# Mutating an antibody Fv against MecI

The target is the methicillin resistance regulatory protein MecI, from Bacteroidota.

Target sequence: MYLCAINISCMEKLTAKEEEVLGLFWKKGPLYVREIVELYEDPKPHFNTISTIVRALEEKGYVGHTPKGKSYQYYAIVAEEDMGKKSLSSIVGRYFKNSYLRVVSSLVEDGNIPVEDLRKLLDEVEKSHNNKTD

Starting Fv, numbered sequentially along each chain: VH: QITLKESGPTLVKPTQTLTLTCSFSGFSLETDDADVGWIRQPPGKALEWLALIFFSDLETHTTSLKTRLTISKDTSKNQVVLTMTNMDPVDTATYYCARDGEIGREERITFDIWGQGTTVTVSS VL: ELVLTQPPSVSAAPGQKVTISCSGSSSDFADYYVSWYQQLPGTAPKLLIYDNNKRPSGIPDRFSGSKSGTSATLGITGLQTGDEADYYCGTTDGTGTGVVFGGGTELTVL

Folding the sequences together gives this model.
């Protein structure tokens, strides 16, 4: 596992098409380029168009492959959750002055996070730190 | 040595459903990464691709016959089966199964081994 | 809807050279790869050429292939009476999921 995959702030940004194709791996699991082509509506994209997008995703570290005969089966390396973290980080930076606490405060004020649930979370975090001693 | 052999009826009446079986020897549909296609040839006419089943179980069909064709794989019997509904005298042809194997590149379908063909006549 | 066009027939004398053309109806064909198949009378097709110009094991080097733009060519040198057959070009369509064959060329050796 790459540290950049966990900390996606150092990963190269995706085009809209790259992001669309990455999403297909999350929905369908491992795929061959030919299978990705077949997932599109008519008129279907050219094989080489999809292949170029998949290779770009691989070069950027978002997908890997397993050789299968004369083909490669591709799979997502970056989890959908990690992409969600990247999106959240962008929103936090854009609208919350890089303060995750402002986001939490807003969600508590709106009733999306009950104060009791936040207290439970804090207790669990403190329990984890105390179990490690130091 | 790898061989393919087509089997099925040689005479079919109009409107009936044709079922053809391609049996494989010398490789395994379960463990080998091979694609299998069906091609037909009416008497004195050109080759026409009908359908493919890829090693991944993806199925594709020629657009003009898509609603009439089903292709399936039975790995336990080492067979590929083609079903074609609503047969008509114009479907009279020799039917071949063929392997797209290890030769060529990923995106290229290359039929490197062919069965000897089975002739199907559609007549009242 | 790609169509591959071949001459219906060609002929040449034994020992001569013959070429068979395969022209694609779409400009996209320039980026595709062509296979050639030989069908001897009463037999199944046999692969002669793949990836435009490569020969599978067992095919003599007097069979050759080339492709330039939307036109592919099968060349046969040292023509033999046993080369009398139908010859088909074929290609995978742009989606990589289907196959298109040419109309075939009947080669006569006179």
């Amino acid at each position: 596992m790459y540290l950049c995959a966990i900390n996606i702030s150092c990963m190269e940004k995706l085009t809209a098409k790259e992001e669309e194709v990455l999403g297909l791996f999350w929905k369908k699991g491992p795929l061959y380029v030919r299978e990705i082509v077949e997932l599109y509506e008519d008129p279907k994209p050219h094989f080489n168009t999809i292949s170029t997008i998949v290779r770009a995703l691989e070069e950027k570290g978002y997908v890997g492959h397993t050789p299968k005969g004369k083909s490669y089966q591709y799979y997502a390396i970056v989890a959908e959750e990690d992409m969600g973290k990247k999106s959240l980080s962008s929103i936090v930076g854009r609208y919350f002055k890089n303060s995750y606490l402002r986001v939490v405060s807003s969600l508590v004020e709106d009733g999306n996070i009950p104060v009791e649930d936040l207290r439970k979370l804090l207790d669990e975090v403190e329990k984890s730190h105390n179990n490690k001693t130091d | 040595q790898i061989t393919l052999k087509e089997s099925g009826p040689t005479l079919v009446k109009p409107t009936q459903t044709l079922t053809l079986t391609c049996s494989f020897s010398g490789f395994s549909l379960e463990t080998d990464d091979a694609d299998v296609g069906w091609i037909r040839q009416p008497p004195g006419k050109a080759l026409e691709w009908l359908a493919l089943i890829f090693f991944s179980d993806l199925e594709t069909h020629t657009t003009s016959l898509k609603t009439r064709l089903t292709i399936s794989k039975d790995t336990s019997k080492n067979q590929v089966v083609l079903t074609m509904t609503n047969m008509d005298p114009v479907d009279t042809a020799t039917y071949y199964c063929a392997r797209d194997g290890e030769i060529g590149r990923e995106e290229r379908i290359t039929f490197d081994i062919w069965g000897q063909g089975t002739t199907v006549t559609v007549s009242s | 809807e790609l169509v591959l066009t071949q001459p219906p027939s060609v002929s040449a004398a034994p020992g001569q050279k013959v070429t068979i053309s395969c022209s694609g109806s779409s400009s996209d064909f320039a980026d595709y790869y062509v296979s050639w198949y030989q069908q001897l009378p009463g037999t199944a097709p046999k692969l002669l050429i793949y990836d435009n110009n490569k020969r599978p094991s067992g095919i003599p080097d007097r069979f050759s292939g080339s492709k330039s733009g939307t036109s592919a060519t099968l060349g046969i040198t040292g023509l033999q009476t046993g080369d009398e057959a139908d010859y088909y070009c074929g290609t995978t369509d742009g989606t990589g999921t289907g196959v298109v064959f040419g109309g075939g060329t009947e080669l006569t050796v006179l």

All structures and binding effects here are computed predictions, not measurements.

## Design 1: heavy-chain Ser56Trp, Arg105Ser and Glu107Asp

Q: Is there any binding penalty from these mutations?

A: Yes, a large predicted penalty. In the starting Fv, heavy-chain Ser56 rests against target Tyr32, while in CDR-H3 Arg105 grazes target Lys70 and Glu107 lies against target Phe47. The mutant yields no reliable model of the complex, so the cause cannot be traced. The starting Fv remains the template.

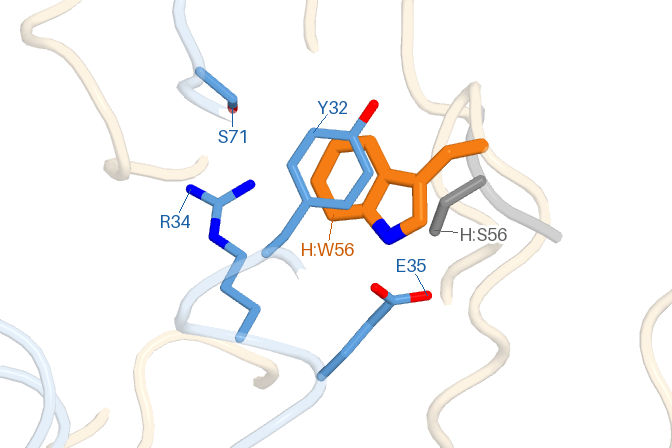
Heavy-chain Ser56Trp, with the old side chain in gray, the new one in orange, and target Tyr32, Arg34, Glu35 and Ser71 in blue. Each close-up shows one of several predicted models, with close polar atoms joined by dashes; the discussion ignores those that don't recur across predictions.

## Design 2: heavy-chain Asp33Glu, Phe54Met, Ser56Trp and Ile103Leu

Q: Does this set leave binding unchanged?

A: No, predicted binding goes up. In CDR-H1, the longer Glu33 keeps the hydrogen bond to the backbone of target Gly69 and also lies against target Lys68 and Gly69. In CDR-H2, Trp56 spans target Tyr32 and Arg34, plausibly because its broad ring suits both an aromatic neighbor and arginine's flat, charged tip. Heavy-chain Met54 still touches target Arg34, and heavy-chain Leu103 retains the backbone hydrogen bond to target Lys70.

Target Arg34 also gains a salt bridge to heavy-chain Asp35, while losing contact with heavy-chain Leu58 and its hydrogen bond to light-chain Gly96. No mutation can take sole credit, and all four enter the new template.

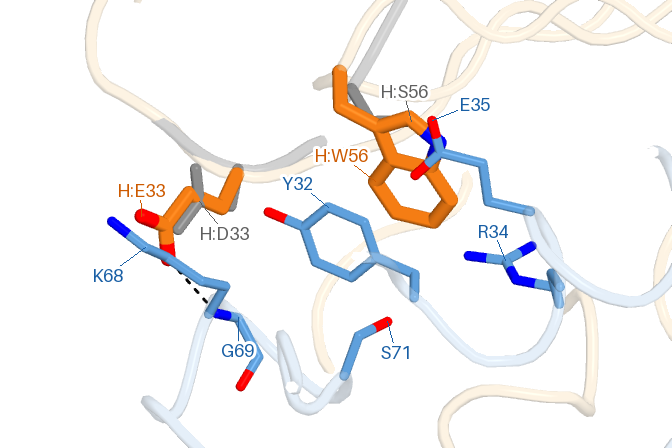
Heavy-chain Ser56Trp and Asp33Glu with target Tyr32, Arg34, Lys68 and Gly69.

## Design 3: heavy-chain Leu58Thr, Gly101Ser and Arg105Ile

Q: True or false: these mutations strengthen binding to MecI.

A: False; modelled binding gets weaker. Heavy-chain Leu58 touches Glu35 and Glu38 on a target helix, and the shorter threonine reaches only the latter. Heavy-chain Ser101 adds a backbone hydrogen bond to target Lys70, which heavy-chain position 105 still only grazes. Lost packing may contribute, but its effect is not isolated. The template stays.

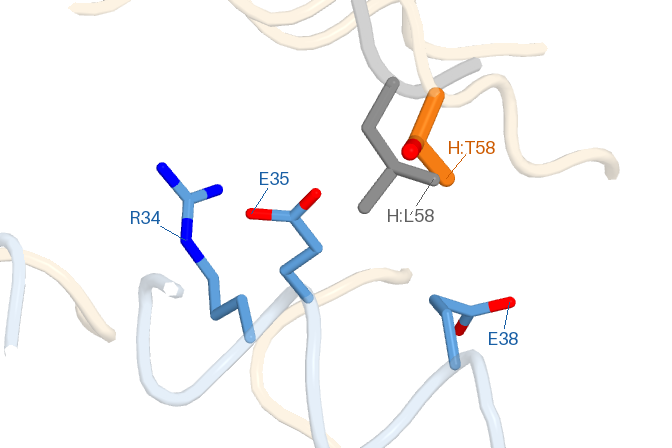
Heavy-chain Leu58Thr beside target Arg34, Glu35 and Glu38.

## Design 4: heavy-chain Trp56Thr, Leu103Glu and Glu106Gly; light-chain Thr95Asn

Q: Does this combination carry a binding penalty?

A: Yes, a severe one is predicted. In the template, heavy-chain Glu106 lies against target Phe47 and Ser71 while its backbone hydrogen-bonds to target Arg34 and Lys70. Light-chain Thr95 meets target Val37 and Lys44. Glycine could remove packing and loosen CDR-H3, but without a dependable mutant structure this is only an inference.

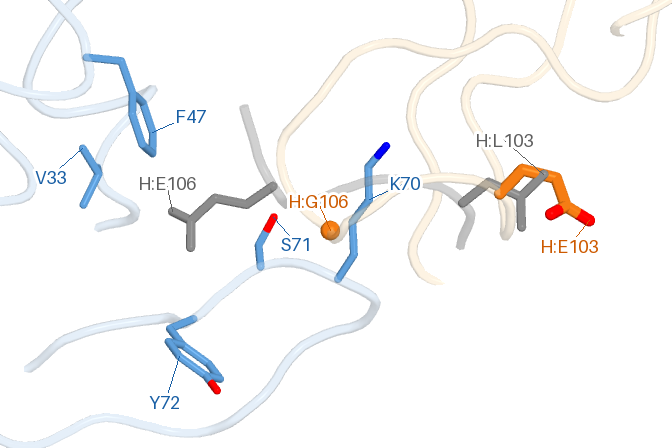
Heavy-chain Glu106Gly and Leu103Glu, laid onto the template's pose, with target Phe47, Lys70 and Ser71.

## Design 5: heavy-chain Gly101Glu, Glu107Ala and Arg108Glu; light-chain Gly96Tyr

Q: Is binding the same after these mutations?

A: No, computed binding drops sharply, and no convincing complex emerges. Alanine trims the heavy-chain side chain that meets target Phe47, and light-chain Tyr96 adds bulk where glycine skims target Arg34 and Phe47. The new glutamates replace residues near target Lys70, yet any charge attraction fails to rescue the set.

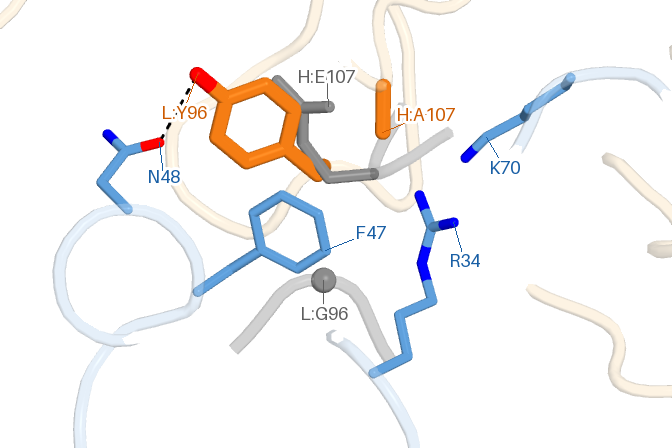
Light-chain Gly96Tyr and heavy-chain Glu107Ala with target Arg34, Phe47, Asn48 and Lys70.

## Design 6: heavy-chain Leu58Val, Leu103Ile and Arg105Pro

Q: True or false: this trio tightens binding.

A: False; predicted binding is far weaker, and the Fv cannot be placed reliably. Heavy-chain Ile103 simply restores a starting residue that made the same backbone hydrogen bond to target Lys70. Likelier suspects are proline, which restricts the CDR-H3 backbone, and valine, which has less reach toward target Glu35 and Glu38.

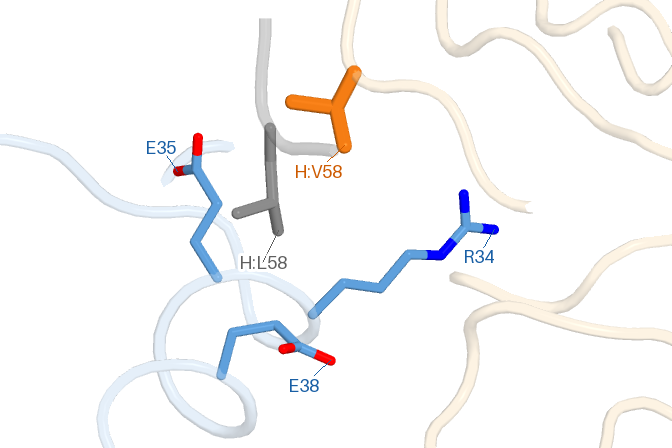
Heavy-chain Leu58Val beside target Arg34, Glu35 and Glu38.

## Design 7: heavy-chain Glu33Asp; light-chain Gly96Asn

Q: Any binding penalty from this pair?

A: Yes, a large computed penalty, which the contacts do not readily explain. Heavy-chain Asp33 keeps its hold on target Lys68 and Gly69, light-chain Asn96 sits more closely against target Arg34 and Phe47, and heavy-chain Glu107 gains a salt bridge to that arginine. However, heavy-chain Glu106 loses its backbone hydrogen bond with target Lys70 and its contact with target Ser71. The template stays.

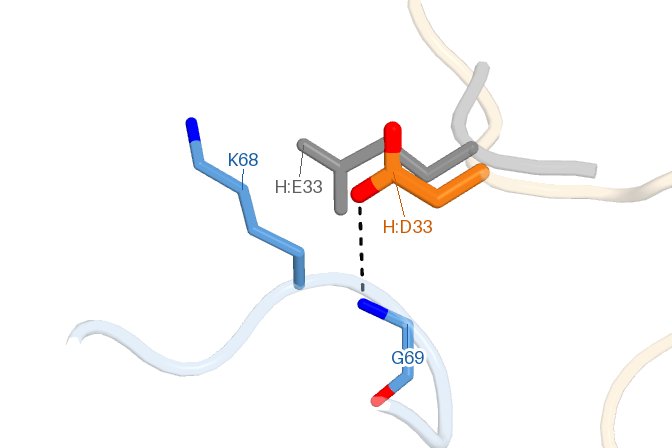
Heavy-chain Glu33Asp beside target Lys68 and Gly69.

## Design 8: heavy-chain Leu52Gln, Glu106Asp and Ile109Leu; light-chain Thr97Arg

Q: Do these mutations leave binding unchanged?

A: No, modelled binding falls steeply, with no trustworthy structure to inspect. In the template, light-chain Thr97 touches target Arg34 and hydrogen-bonds to target Glu38. An arginine there could crowd and repel the target's own. Heavy-chain Leu52 and Ile109 make only glancing contacts, while shortening heavy-chain Glu106 may disturb packing against target Phe47.

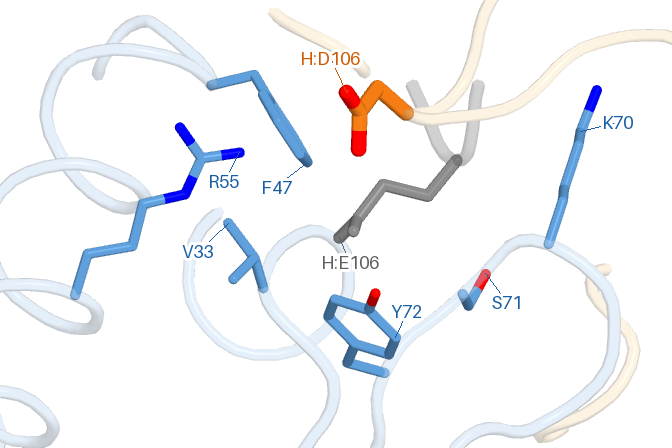
Heavy-chain Glu106Asp, laid onto the template's pose, with target Phe47, Arg55, Lys70 and Ser71.

## Design 9: heavy-chain Met54Leu, Trp56Thr and Glu102Gly; light-chain Thr95Ser

Q: True or false: this set strengthens binding.

A: False; binding is expected to be much weaker, and the bound arrangement is uncertain. The mutations remove the ring covering target Tyr32 and Arg34 and shrink the side chain meeting target Val37 and Lys44, so lost packing is plausible. Leucine's branching beside target Arg34, or a more flexible CDR-H3, could also contribute.

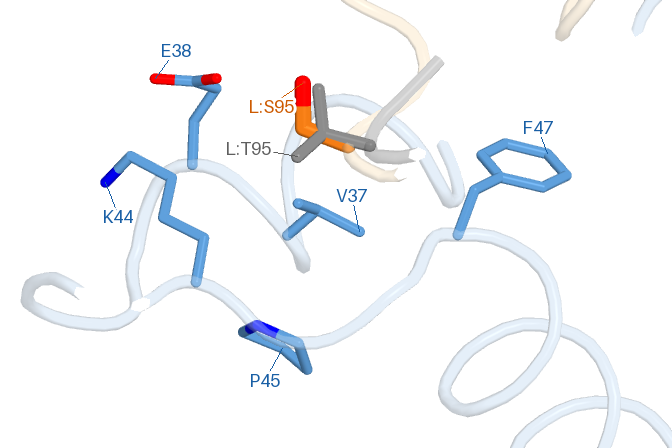
Light-chain Thr95Ser with target Val37, Lys44, Pro45 and Phe47.

## Design 10: heavy-chain Trp56Val, Arg105Tyr and Glu106Tyr

Q: Do these mutations cost any binding?

A: Yes, the predicted cost is large. Valine offers target Tyr32 and Arg34 much less surface than tryptophan, and adjacent tyrosines may not fit where CDR-H3 runs past target Phe47 and Lys70. No credible complex is available to check either idea.

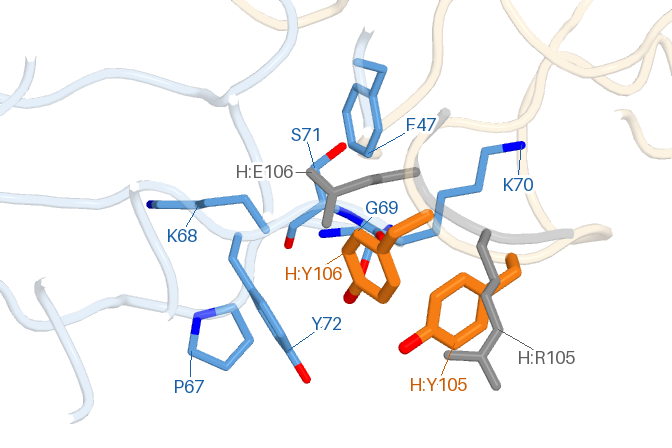
Heavy-chain Glu106Tyr and Arg105Tyr, laid onto the template's pose, with target Phe47, Lys70 and Tyr72.

## Design 11: heavy-chain Met54Phe, Trp56Thr, Thr60Arg and Glu106Asp

Q: Does binding hold steady with this combination?

A: No, computed binding declines greatly. Heavy-chain Thr60 rests against target Glu38, so arginine could in principle add a salt bridge. But the other mutations all alter residues that contact target Arg34, and the design has no well-defined binding mode in which to judge them.

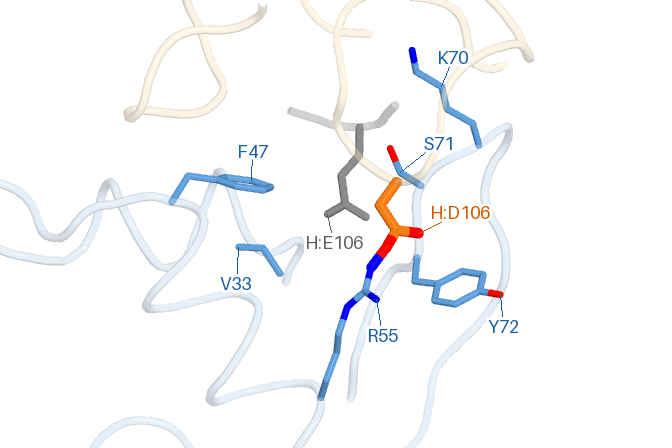
Heavy-chain Glu106Asp with target Phe47, Arg55, Lys70 and Ser71.

## Design 12: heavy-chain Met54Phe and Glu106Asp; light-chain Thr95Asn

Q: True or false: these mutations improve binding.

A: False; predicted binding is far weaker, again without a reliable complex, even though heavy-chain Trp56 remains. Heavy-chain Phe54 is a starting residue, which points suspicion toward the shorter acid beside target Phe47 or the more polar asparagine beside target Val37. Even conservative-looking mutations can be costly together.

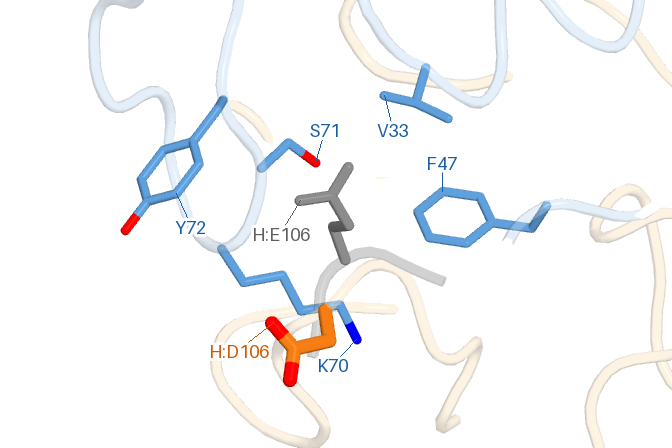
Heavy-chain Glu106Asp, laid onto the template's pose, with target Val33, Phe47, Lys70 and Ser71.

## Design 13: heavy-chain Asp35Asn, Gly101Ala and Arg105Lys; light-chain Tyr32His

Q: Any binding penalty from this set?

A: Yes, a penalty is predicted. Neutral heavy-chain Asn35 loses the salt bridge to target Arg34, a plausible cause, although that arginine regains contact with heavy-chain Leu58 and a hydrogen bond to light-chain Gly96. Heavy-chain Glu106 loses its backbone hydrogen bond with target Lys70, which heavy-chain Ala101 and Lys105 only skim. Light-chain His32 gives up a faint contact with target His46.

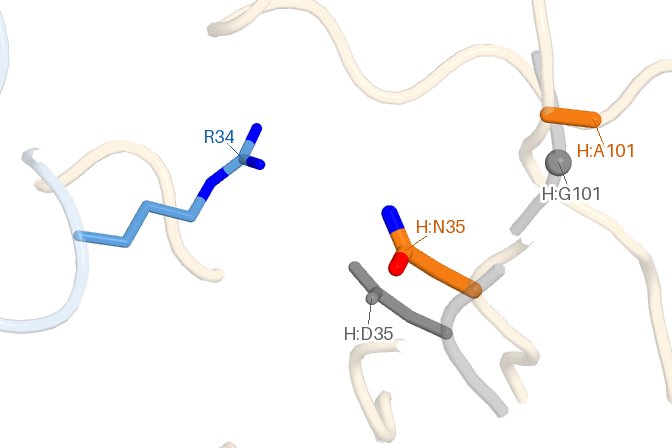
Heavy-chain Asp35Asn and Gly101Ala with target Arg34.

## Design 14: heavy-chain Trp56Thr; light-chain Thr95Ser

Q: Does this pair leave binding unchanged?

A: No, modelled binding goes down. Heavy-chain Thr56 still meets target Tyr32 and adds a hydrogen bond to target Glu35, but no longer covers target Arg34. Light-chain Ser95, lacking threonine's methyl group, only brushes target Val37 and Lys44. The new bond apparently cannot repay the lost packing, and design 2 remains the template.

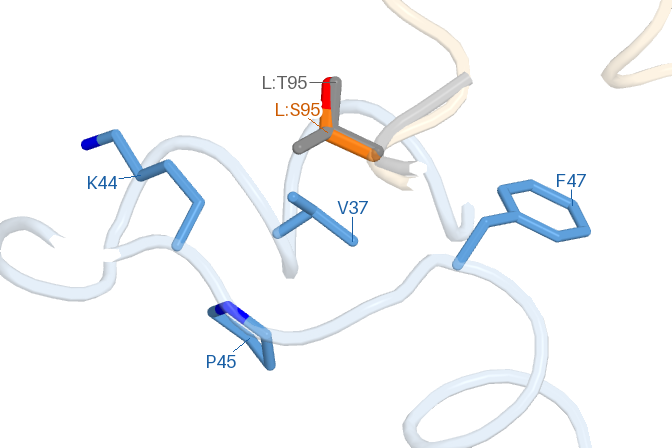
Light-chain Thr95Ser beside target Val37, Lys44, Pro45 and Phe47.

## Design 15: heavy-chain Arg105Ser and Glu107Asp

Q: True or false: this pair strengthens binding to MecI.

A: True, predicted binding improves. Heavy-chain Asp107 stays against target Phe47 and adds a salt bridge to target Arg34 and a hydrogen bond to target Ser71. Heavy-chain Ser105 only grazes target Lys70, though removing a positive charge near that lysine may help. Heavy-chain Glu106 trades its backbone bond with target Lys70 and contact with target Ser71 for a salt bridge to target Arg55.

Both mutations join the template. It now contains every mutation from design 1, so their value appears to depend on the background of heavy-chain Glu33, Met54 and Leu103.

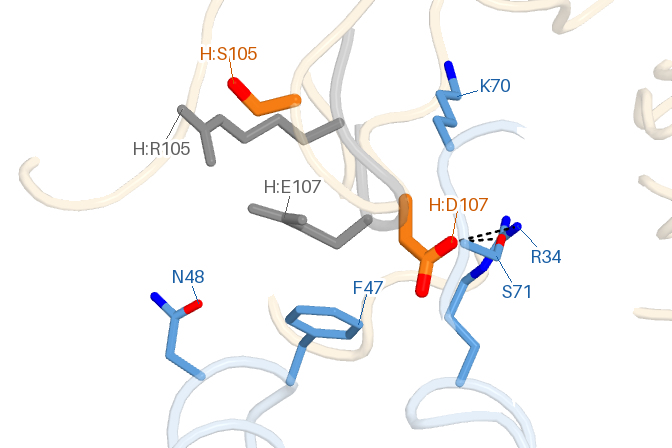
Heavy-chain Glu107Asp and Arg105Ser with target Arg34, Phe47, Lys70 and Ser71.

## Design 16: heavy-chain Trp56Thr, Leu58Thr and Arg108Ser; light-chain Tyr32Leu

Q: Is there a binding penalty for this combination?

A: Yes, a large computed one. Both threonines hydrogen-bond to target Glu35, but tryptophan's cover over target Arg34 disappears, as in design 14. Heavy-chain Ser108 keeps the backbone hydrogen bond to target Lys70, while heavy-chain Gly101 loses its own. Light-chain Leu32 makes no lasting contact. Extra polar bonds again seem a poor substitute for the ring, and the template stays.

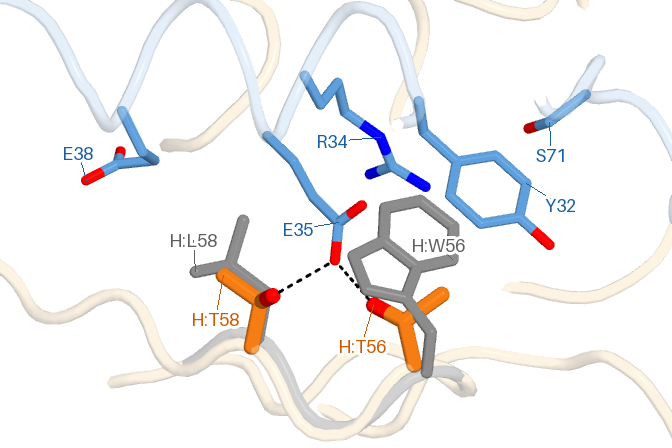
Heavy-chain Trp56Thr and Leu58Thr with target Tyr32, Arg34, Glu35 and Glu38.

## Design 17: heavy-chain Leu58Thr and Glu59Lys; light-chain Tyr32Leu

Q: Is binding unchanged by these mutations?

A: No, predicted binding goes up. Heavy-chain Lys59 only brushes target Glu38, but swapping a negative charge for a positive one plausibly suits this acidic patch. Heavy-chain Thr58 keeps contact with target Glu38 and leaves target Glu35, which heavy-chain Trp56 now reaches. Light-chain Leu32 loses tyrosine's faint touch on target His46.

In CDR-H3, Glu102 settles against target Gly69, Ser105 takes over from Gly101 in making a backbone hydrogen bond to target Lys70, and Glu106 loses its bridge to target Arg55. All three mutations are kept, with their separate effects unresolved.

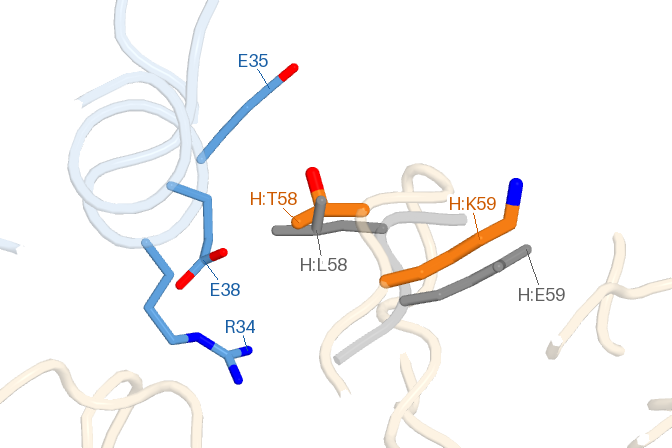
Heavy-chain Leu58Thr and Glu59Lys with target Arg34, Glu35 and Glu38.

## The final design

Design 17 is the best overall, with predicted binding far better than at the start. It carries heavy-chain Asp33Glu, Phe54Met, Ser56Trp, Leu58Thr, Glu59Lys, Ile103Leu, Arg105Ser and Glu107Asp, plus light-chain Tyr32Leu.

Final sequence: VH: QITLKESGPTLVKPTQTLTLTCSFSGFSLETDEADVGWIRQPPGKALEWLALIMFWDTKTHTTSLKTRLTISKDTSKNQVVLTMTNMDPVDTATYYCARDGELGSEDRITFDIWGQGTTVTVSS VL: ELVLTQPPSVSAAPGQKVTISCSGSSSDFADLYVSWYQQLPGTAPKLLIYDNNKRPSGIPDRFSGSKSGTSATLGITGLQTGDEADYYCGTTDGTGTGVVFGGGTELTVL

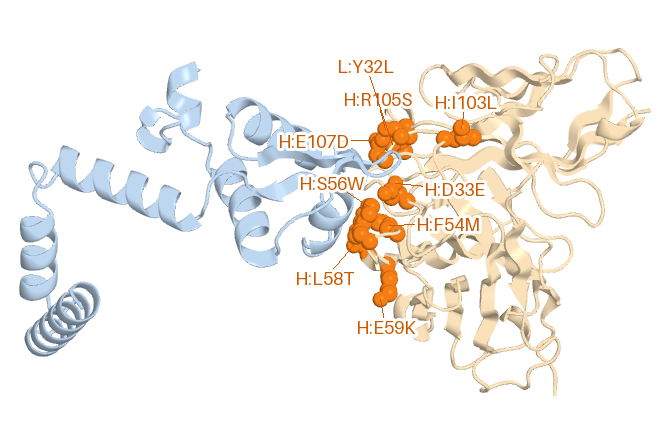
The final complex, with MecI in pale blue, the Fv in pale orange and side chains that differ from the start as orange spheres.

## What MecI wants from a binder

The predictions favor surrounding target Arg34 and Lys70 with acids and backbone hydrogen bonds. Heavy-chain Asp35 pairs with the arginine and heavy-chain Asp100 with the lysine, which also meets the CDR-H3 backbone at positions 103, 105, 106 and 108. Nearby, heavy-chain Glu33 holds target Lys68 and Gly69. Target Phe47 is met by the backbone of light-chain Gly94 and by heavy-chain Glu106 and Asp107, the latter without its earlier salt bridge.

Around the target helix, they favor broad packing from heavy-chain Trp56, with Met54 alongside. Compact threonines at heavy-chain 58 and 60 and light-chain 97 meet target Glu38, with heavy-chain Lys59 close by, and light-chain Thr95 rests against target Lys44.

They disfavor shrinking heavy-chain Trp56, neutralizing heavy-chain Asp35, replacing heavy-chain Glu106 or light-chain Thr95, and enlarging light-chain Gly96. Every design with such a change is predicted to bind more weakly than its template, though each also carries other mutations, and the same mutation can fare differently in different company.